Scientist: The binder covers a largely hydrophobic, helical surface of an XRE family transcriptional regulator from Bacillales, using a helix and a sheet.

The target is: MEYGAILRACRKRKGWTQEDLAHELDIEQADVSRFENDRKELPMTLFQKWAMVTGSQDVLVAFIAGMEGMSILTNILSTVGTSVIGGFISFLL

The starting binder is: DLIKEKAQKIINVLKALANFIVKLANATEKESIDKNGALVIEIIGTKPKTGETGTLKMTAKFDEDEKIVKLKFESEINGEIIEETLTFNLN

Computed backbone of the complex, before any changes:
Amino acid sequence: MEYGAILRACRKRKGWTQEDLAHELDIEQADVSRFENDRKELPMTLFQKWAMVTGSQDVLVAFIAGMEGMSILTNILSTVGTSVIGGFISFLL
Amino acid sequence: DLIKEKAQKIINVLKALANFIVKLANATEKESIDKNGALVIEIIGTKPKTGETGTLKMTAKFDEDEKIVKLKFESEINGEIIEETLTFNLN
């Protein structure tokens, strides 16, 4: 999991704690922490729900390309999500 | 043309990701085509409290002969440059 920083940024911009988000997603807070720290792979359906409940609907543009679009996004984020993209977002937030 | 369609899907996903980052970080973006025909997206962000800036540059090159899309991501934050690349095989 190389996109945990982006997931954390979505939550923090919403002003939610990990527990708030866990409750909204109906998962355990420990799993939210694992997803945000790249210790657990996030299922595509949960990624979509994460984006929706945090008001990050722009990530759903990849939904227009179907499952291939989400696979492409996942490949990009798994390669550059923690280092380049995650670092940039963390610096600015 | 299936190869061109696959390349366009990758470009569209990259543009969607760039738009997401711009909105999330309240940044600005510039899009251009370089001399080699590659798409270049440059995102410039400023920390609200300090005025410090960072840049994130995304480059996508479709090579029709090799049937690949090559992506390059480069950030510059406080003089530190980090670069990563990846290649999509369109076959």

Colleague: Every structure and binding effect here is computed, not measured. Each step mutates the binder and is compared with the best design so far.

Scientist: Is Thr55Asn + Glu74Gln better, worse or the same?

Colleague: About the same in predicted binding, so neither stays. Before and after, these strand residues only graze target Phe88 and Val84, respectively.

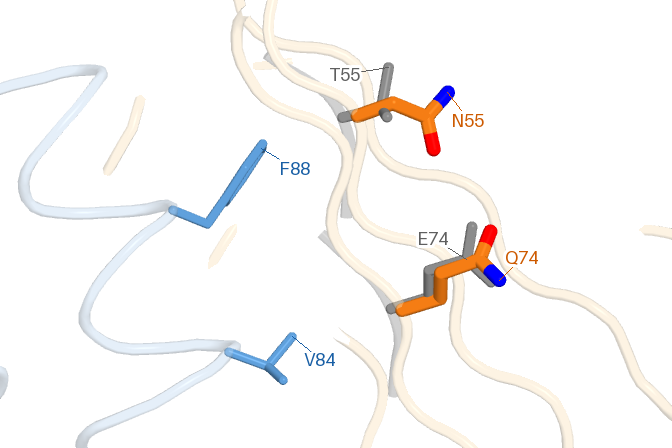
Thr55Asn + Glu74Gln near target Val84 and Phe88, with old side chains gray, new ones orange and target residues blue. In every panel, a dashed line is a polar contact in that particular model; some don't hold up in repeat predictions, and the text doesn't count them.

Scientist: What's the verdict on Ile21Leu?

Colleague: No real change is predicted, so isoleucine stays. Leucine, similarly hydrophobic, holds target Ile85 and Ile89 from the helix, though it loses target Phe88.

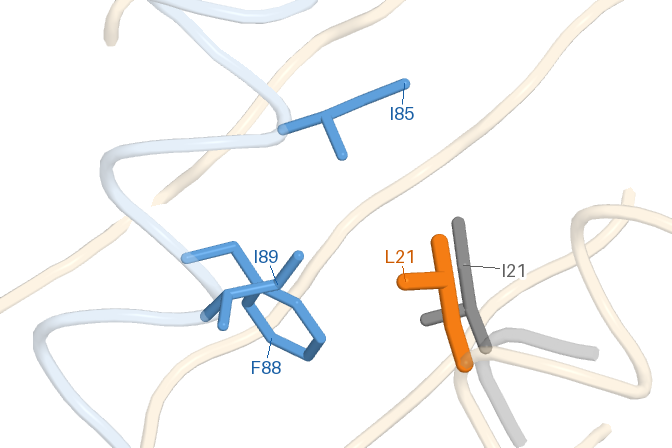
Ile21Leu beside target Ile85, Phe88 and Ile89.

Scientist: Would Leu56Arg + Glu84Ser hurt the binder's grip?

Colleague: Yes, predicted binding weakens, and no reliable pose emerges. In the sheet, Leu56 lay against target Phe88, and Glu84 against target Val80 and Val84. Adding charge or shortening a side chain could each disrupt that hydrophobic packing.

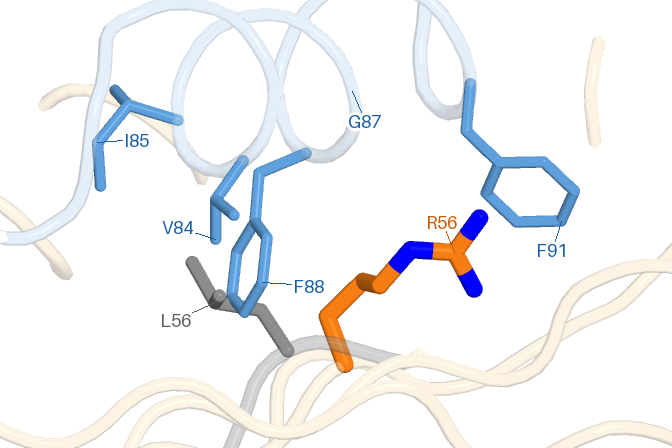
Leu56Arg near target Val84, Ile85 and Phe88.

Scientist: How does Leu56Thr + Ser75Thr compare?

Colleague: Predicted binding is about level, so both are dropped. Thr56 still meets target Phe88. Thr75 adds packing and a hydrogen bond to the backbone of target Val84, which serine only brushed, but contacts elsewhere disappear.

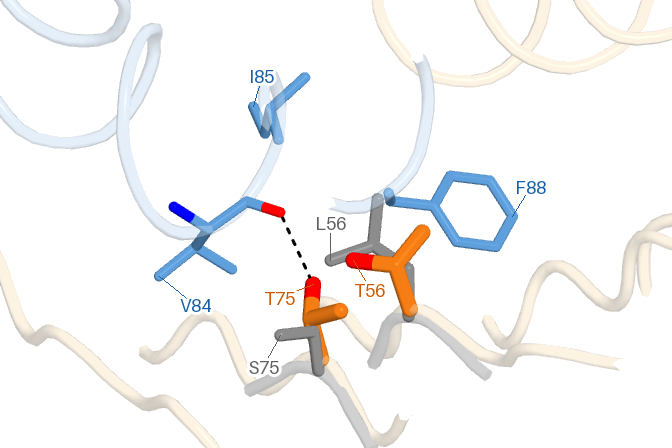
Leu56Thr + Ser75Thr beside target Val84 and Phe88.

Scientist: And the verdict on Leu71Gln?

Colleague: Indifferent, by prediction, and it isn't kept. This strand position nearly loses target Ile76, suggesting that contact contributes little.

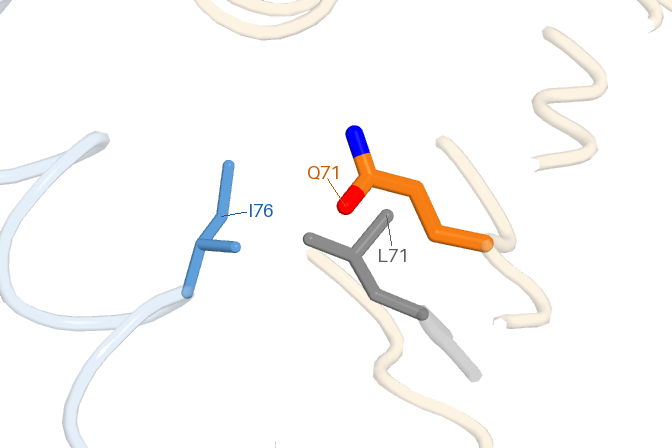
Leu71Gln beside target Ile76.

Scientist: Would Lys47Ser + Leu56Phe weaken the hold?

Colleague: No, it should improve it, and both carry forward. Ser47 gives up lysine's contact with target Leu92 but hydrogen-bonds to the backbone of target Phe91. The broader Phe56 extends from target Phe88 to Val84 and Ile85. Either could account for the gain.

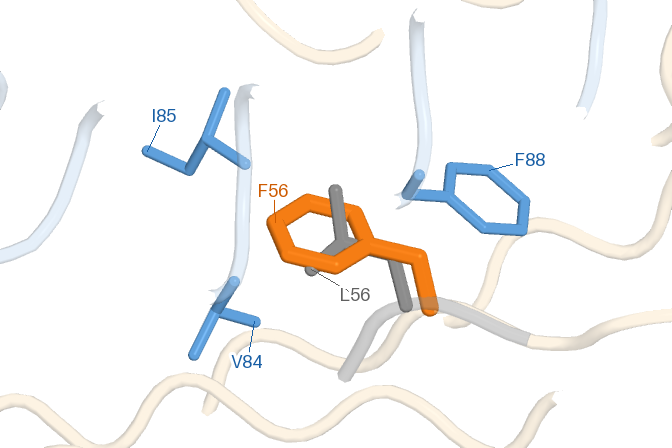
Leu56Phe beside target Val84, Ile85 and Phe88.

Scientist: Is Val13Phe + Thr55Trp better, worse or the same?

Colleague: Worse in the prediction, with no dependable pose. Helix residue Val13 nestled among target Phe63, Gly69, Ile72 and Leu73, where a ring may not fit. Thr55 hardly reached the target, but tryptophan's bulk could also interfere.

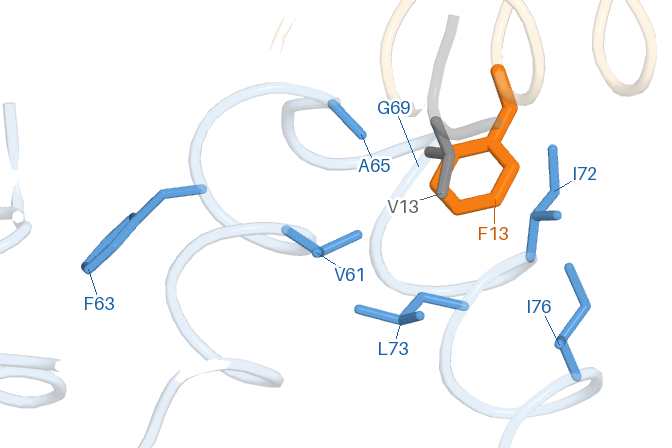
Val13Phe among target Phe63, Gly69, Ile72 and Leu73.

Scientist: What's the verdict on Phe20Ser + Gly54Ala?

Colleague: Favorable: stronger predicted binding, so both stay. Phe20, on the helix, lay against target Ile6, Ala9, Cys10 and Val59. Serine instead hydrogen-bonds to target Asp58 and the backbone of Gly55, Gln57 and Asp58. In the sheet, Ala54's methyl rests on target Phe88 and Phe91, which glycine only skimmed. Their contributions can't be separated.

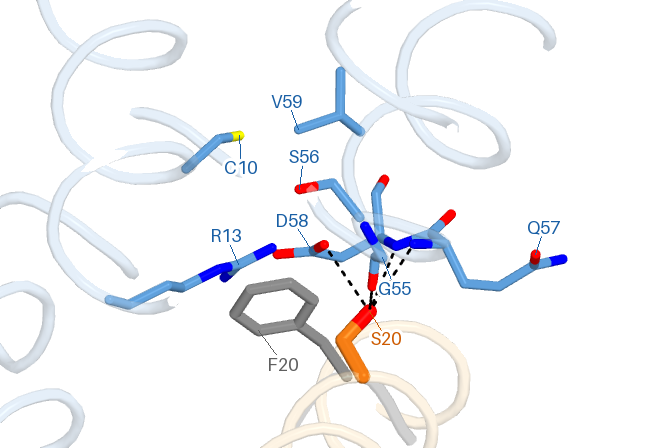
Phe20Ser near target Gly55, Gln57 and Asp58.

Scientist: Would Val13Ala + Phe73Val hurt the grip?

Colleague: Yes, predicted binding falls sharply, leaving no trustworthy pose. Val13 touched target Ala62, Ile72 and Leu73, while Phe73 covered target Ile76 and Val80 from the sheet. Shrinking both probably leaves hydrophobic gaps.

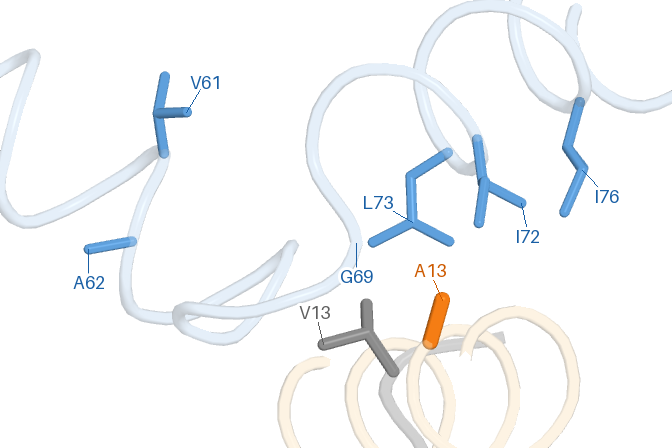
Val13Ala near target Ala62, Ile72 and Leu73.

Scientist: How does Lys6Tyr + Ser20Thr compare?

Colleague: It's predicted to be far worse. Helix position 6 trades target Glu68 for Ile72, and Thr20 loses serine's hydrogen bonds. Threonine still has a hydroxyl, so perhaps its methyl prevents a close approach, though tyrosine may share the blame.

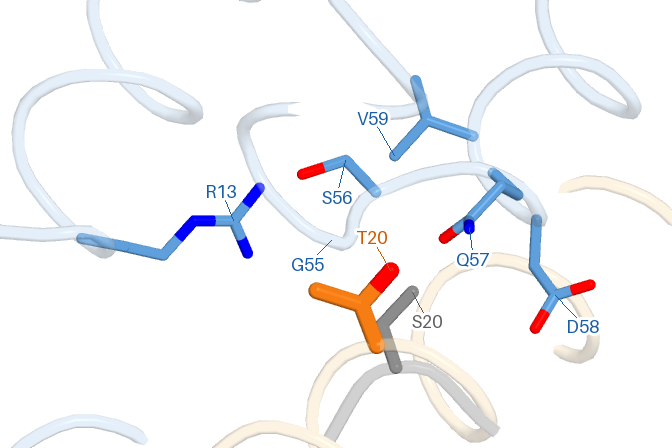
Ser20Thr near target Gly55, Gln57 and Asp58.

Scientist: And the verdict on Leu71Ile + Phe88Leu?

Colleague: Much weaker predicted binding. Ile71 slips off target Ile76. The binder's Phe88 spanned target Ile72, Asn75 and Ile76, whereas leucine reaches only Asn75. Since Leu71Gln was tolerated, the lost ring seems the likelier cause.

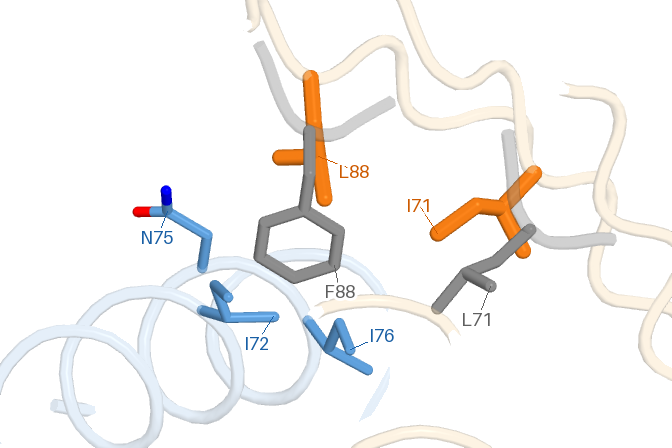
Leu71Ile + Phe88Leu beside target Ile72, Asn75 and Ile76.

Scientist: Would Ala54Lys + Glu84Tyr loosen the hold?

Colleague: Yes, greatly, by prediction. Lys54 keeps target Phe88 and Phe91, and Tyr84 adds target Thr79 and Val84 to Val80. But binder Ile77 and Asn78 lose target Phe91, so the larger side chains may displace their neighbors.

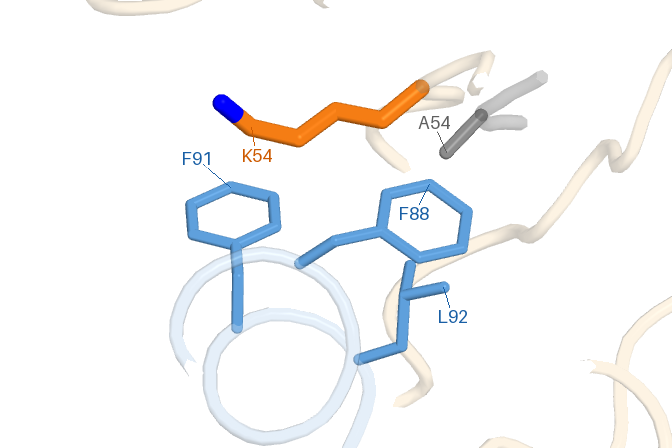
Ala54Lys beside target Phe88 and Phe91.

Scientist: Is Gly45Phe + Ser47Asn better, worse or the same?

Colleague: Far worse, as modelled. Phe45 reaches from its strand onto target Phe91 and Leu92, but Asn47 loses serine's light touch there, and binder Leu17 and Ile21 leave target Ile85. The added bulk may shift the binder.

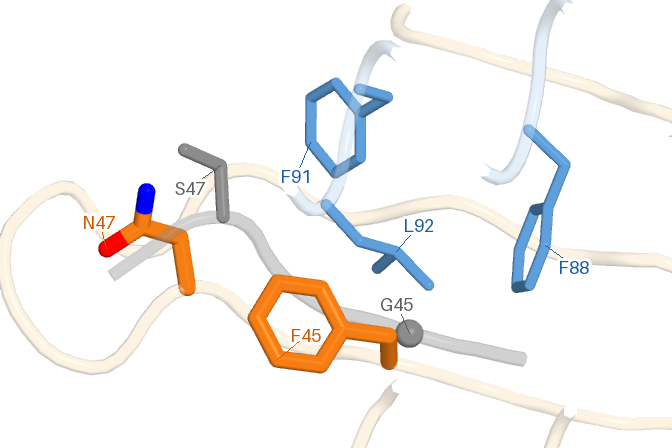
Gly45Phe + Ser47Asn near target Phe91 and Leu92.

Scientist: What's the verdict on Ala16Ile + Phe56Leu?

Colleague: Unfavorable, with a large predicted loss. Ile16 keeps target Asp58 but trades Gln57 and Val61 for Ala62, possibly crowding the helix. Leu56 retains only target Phe88, losing Val84 and Ile85.

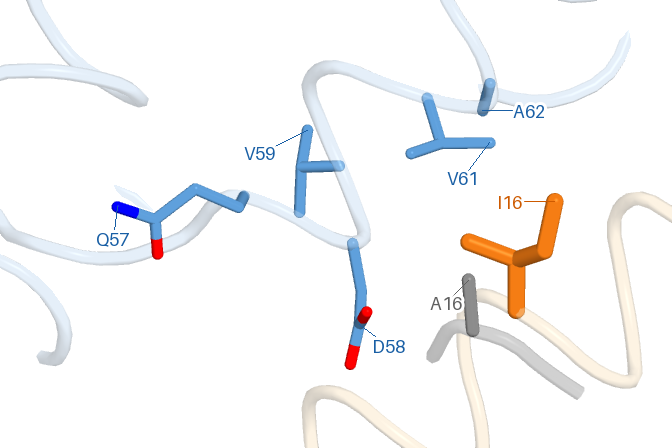
Ala16Ile near target Gln57, Asp58, Val61 and Ala62.

Scientist: Would Ser75Lys hurt the grip?

Colleague: Yes, the predicted loss is large. Where serine grazed target Val84, lysine lies on Val84 and Phe88 and hydrogen-bonds to the backbone of target Ser83. Yet the binder's helix loses contacts with target Asp58 and Ala62, suggesting the long side chain unseats it.

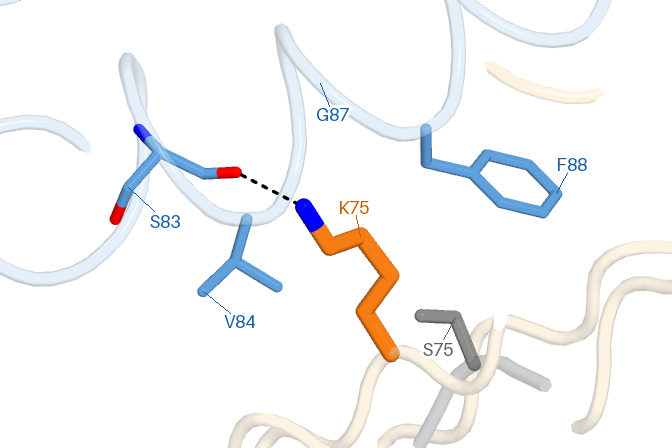
Ser75Lys beside target Ser83, Val84 and Phe88.

Scientist: How does Lys9Arg + Phe56Met compare?

Colleague: Predicted binding is far worse. Arg9 preserves the helix's salt bridge to target Glu68, and Met56 keeps target Val84, Ile85 and Phe88. Some helix contacts shift, but nothing clearly explains the drop.

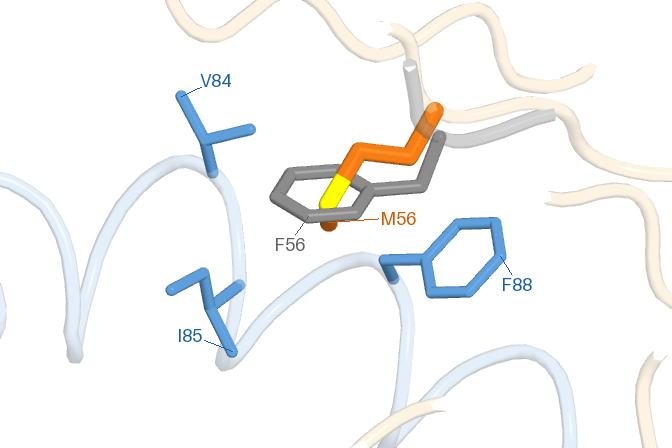
Phe56Met beside target Val84, Ile85 and Phe88.

Scientist: And the verdict on Val13Ile + Leu24Val?

Colleague: Favorable in the prediction, and both are kept. Ile13 adds target Gly69 to Ala62, Ile72 and Leu73, plausibly filling that hollow better. Farther along the helix, Val24 releases target Arg13 and Lys14 but keeps Ile89. Either may help.

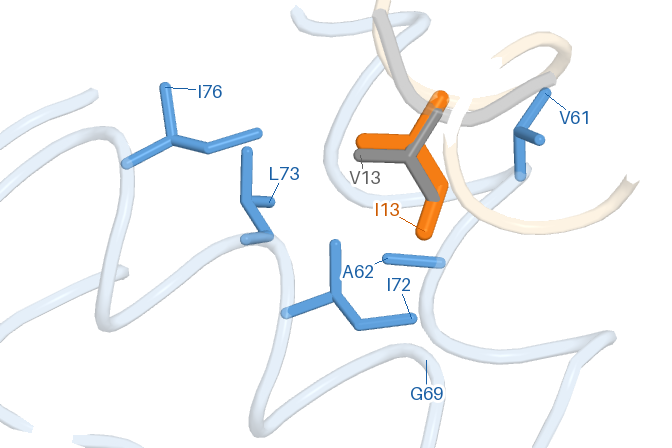
Val13Ile among target Ala62, Gly69, Ile72 and Leu73.

Scientist: Would Phe56His weaken the hold?

Colleague: No, predicted binding improves, so it stays. Histidine keeps target Phe88 and gives up Val84 and Ile85. Meanwhile binder Phe73 gains target Ile85, and Ser75 hydrogen-bonds to the backbone of target Val84. A smaller ring may let these neighbors settle closer.

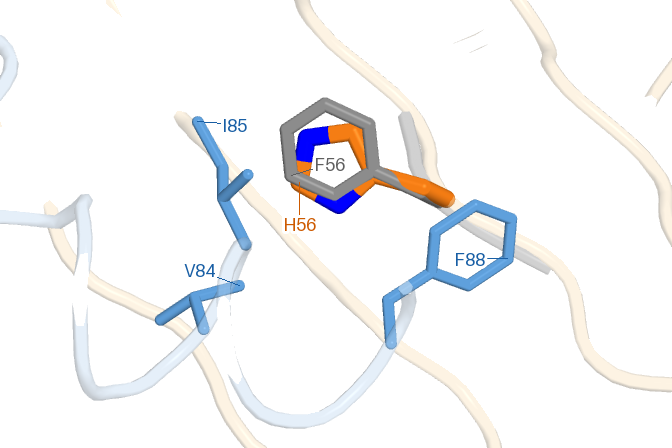
Phe56His beside target Val84, Ile85 and Phe88.

Scientist: Which design comes out best overall?

Colleague: The one carrying Val13Ile + Phe20Ser + Leu24Val + Lys47Ser + Gly54Ala + Leu56His. It is predicted to bind far better than the start, with a confidently modelled interface.

Its sequence is: DLIKEKAQKIINILKALANSIVKVANATEKESIDKNGALVIEIIGTSPKTGETATHKMTAKFDEDEKIVKLKFESEINGEIIEETLTFNLN

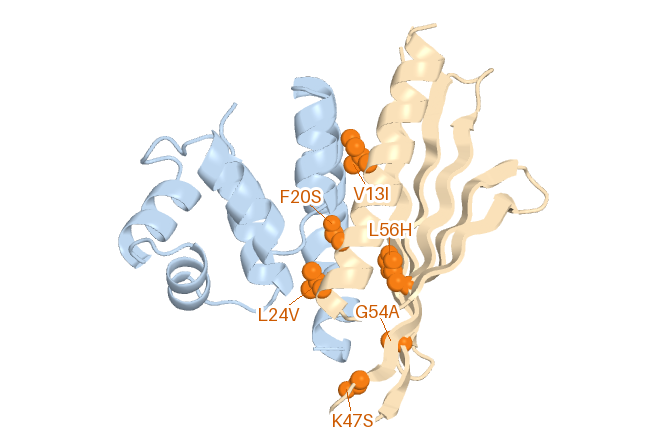
The final complex, with the target pale blue, the binder pale orange and side chains that differ from the start as orange spheres.

Scientist: So what does this target want from a binder?

Colleague: The predictions favor hydrophobic coverage with a few well-placed polar groups. On the binder's helix, that means a medium, branched side chain at 13 against target Ile72 and Leu73, an aliphatic one at 21 against target Ile85, alanine at 16, and serine at 20 for the backbone around target Asp58. Lys6 and Lys9 pair with target Glu68.

On the sheet, they favor phenylalanines at 73 and 88 over target Ile76, histidine at 56 against target Phe88, and small residues at 47, 54 and 75 along target Val84, Phe88 and Phe91.

They disfavor lysine at 75 and, less certainly because those mutations came in pairs, bulk at 16, 45 or 54, a ring or alanine at 13, threonine at 20, and losing either phenylalanine. Extra contacts at one position seem to be a poor trade when they unseat the rest of the binder.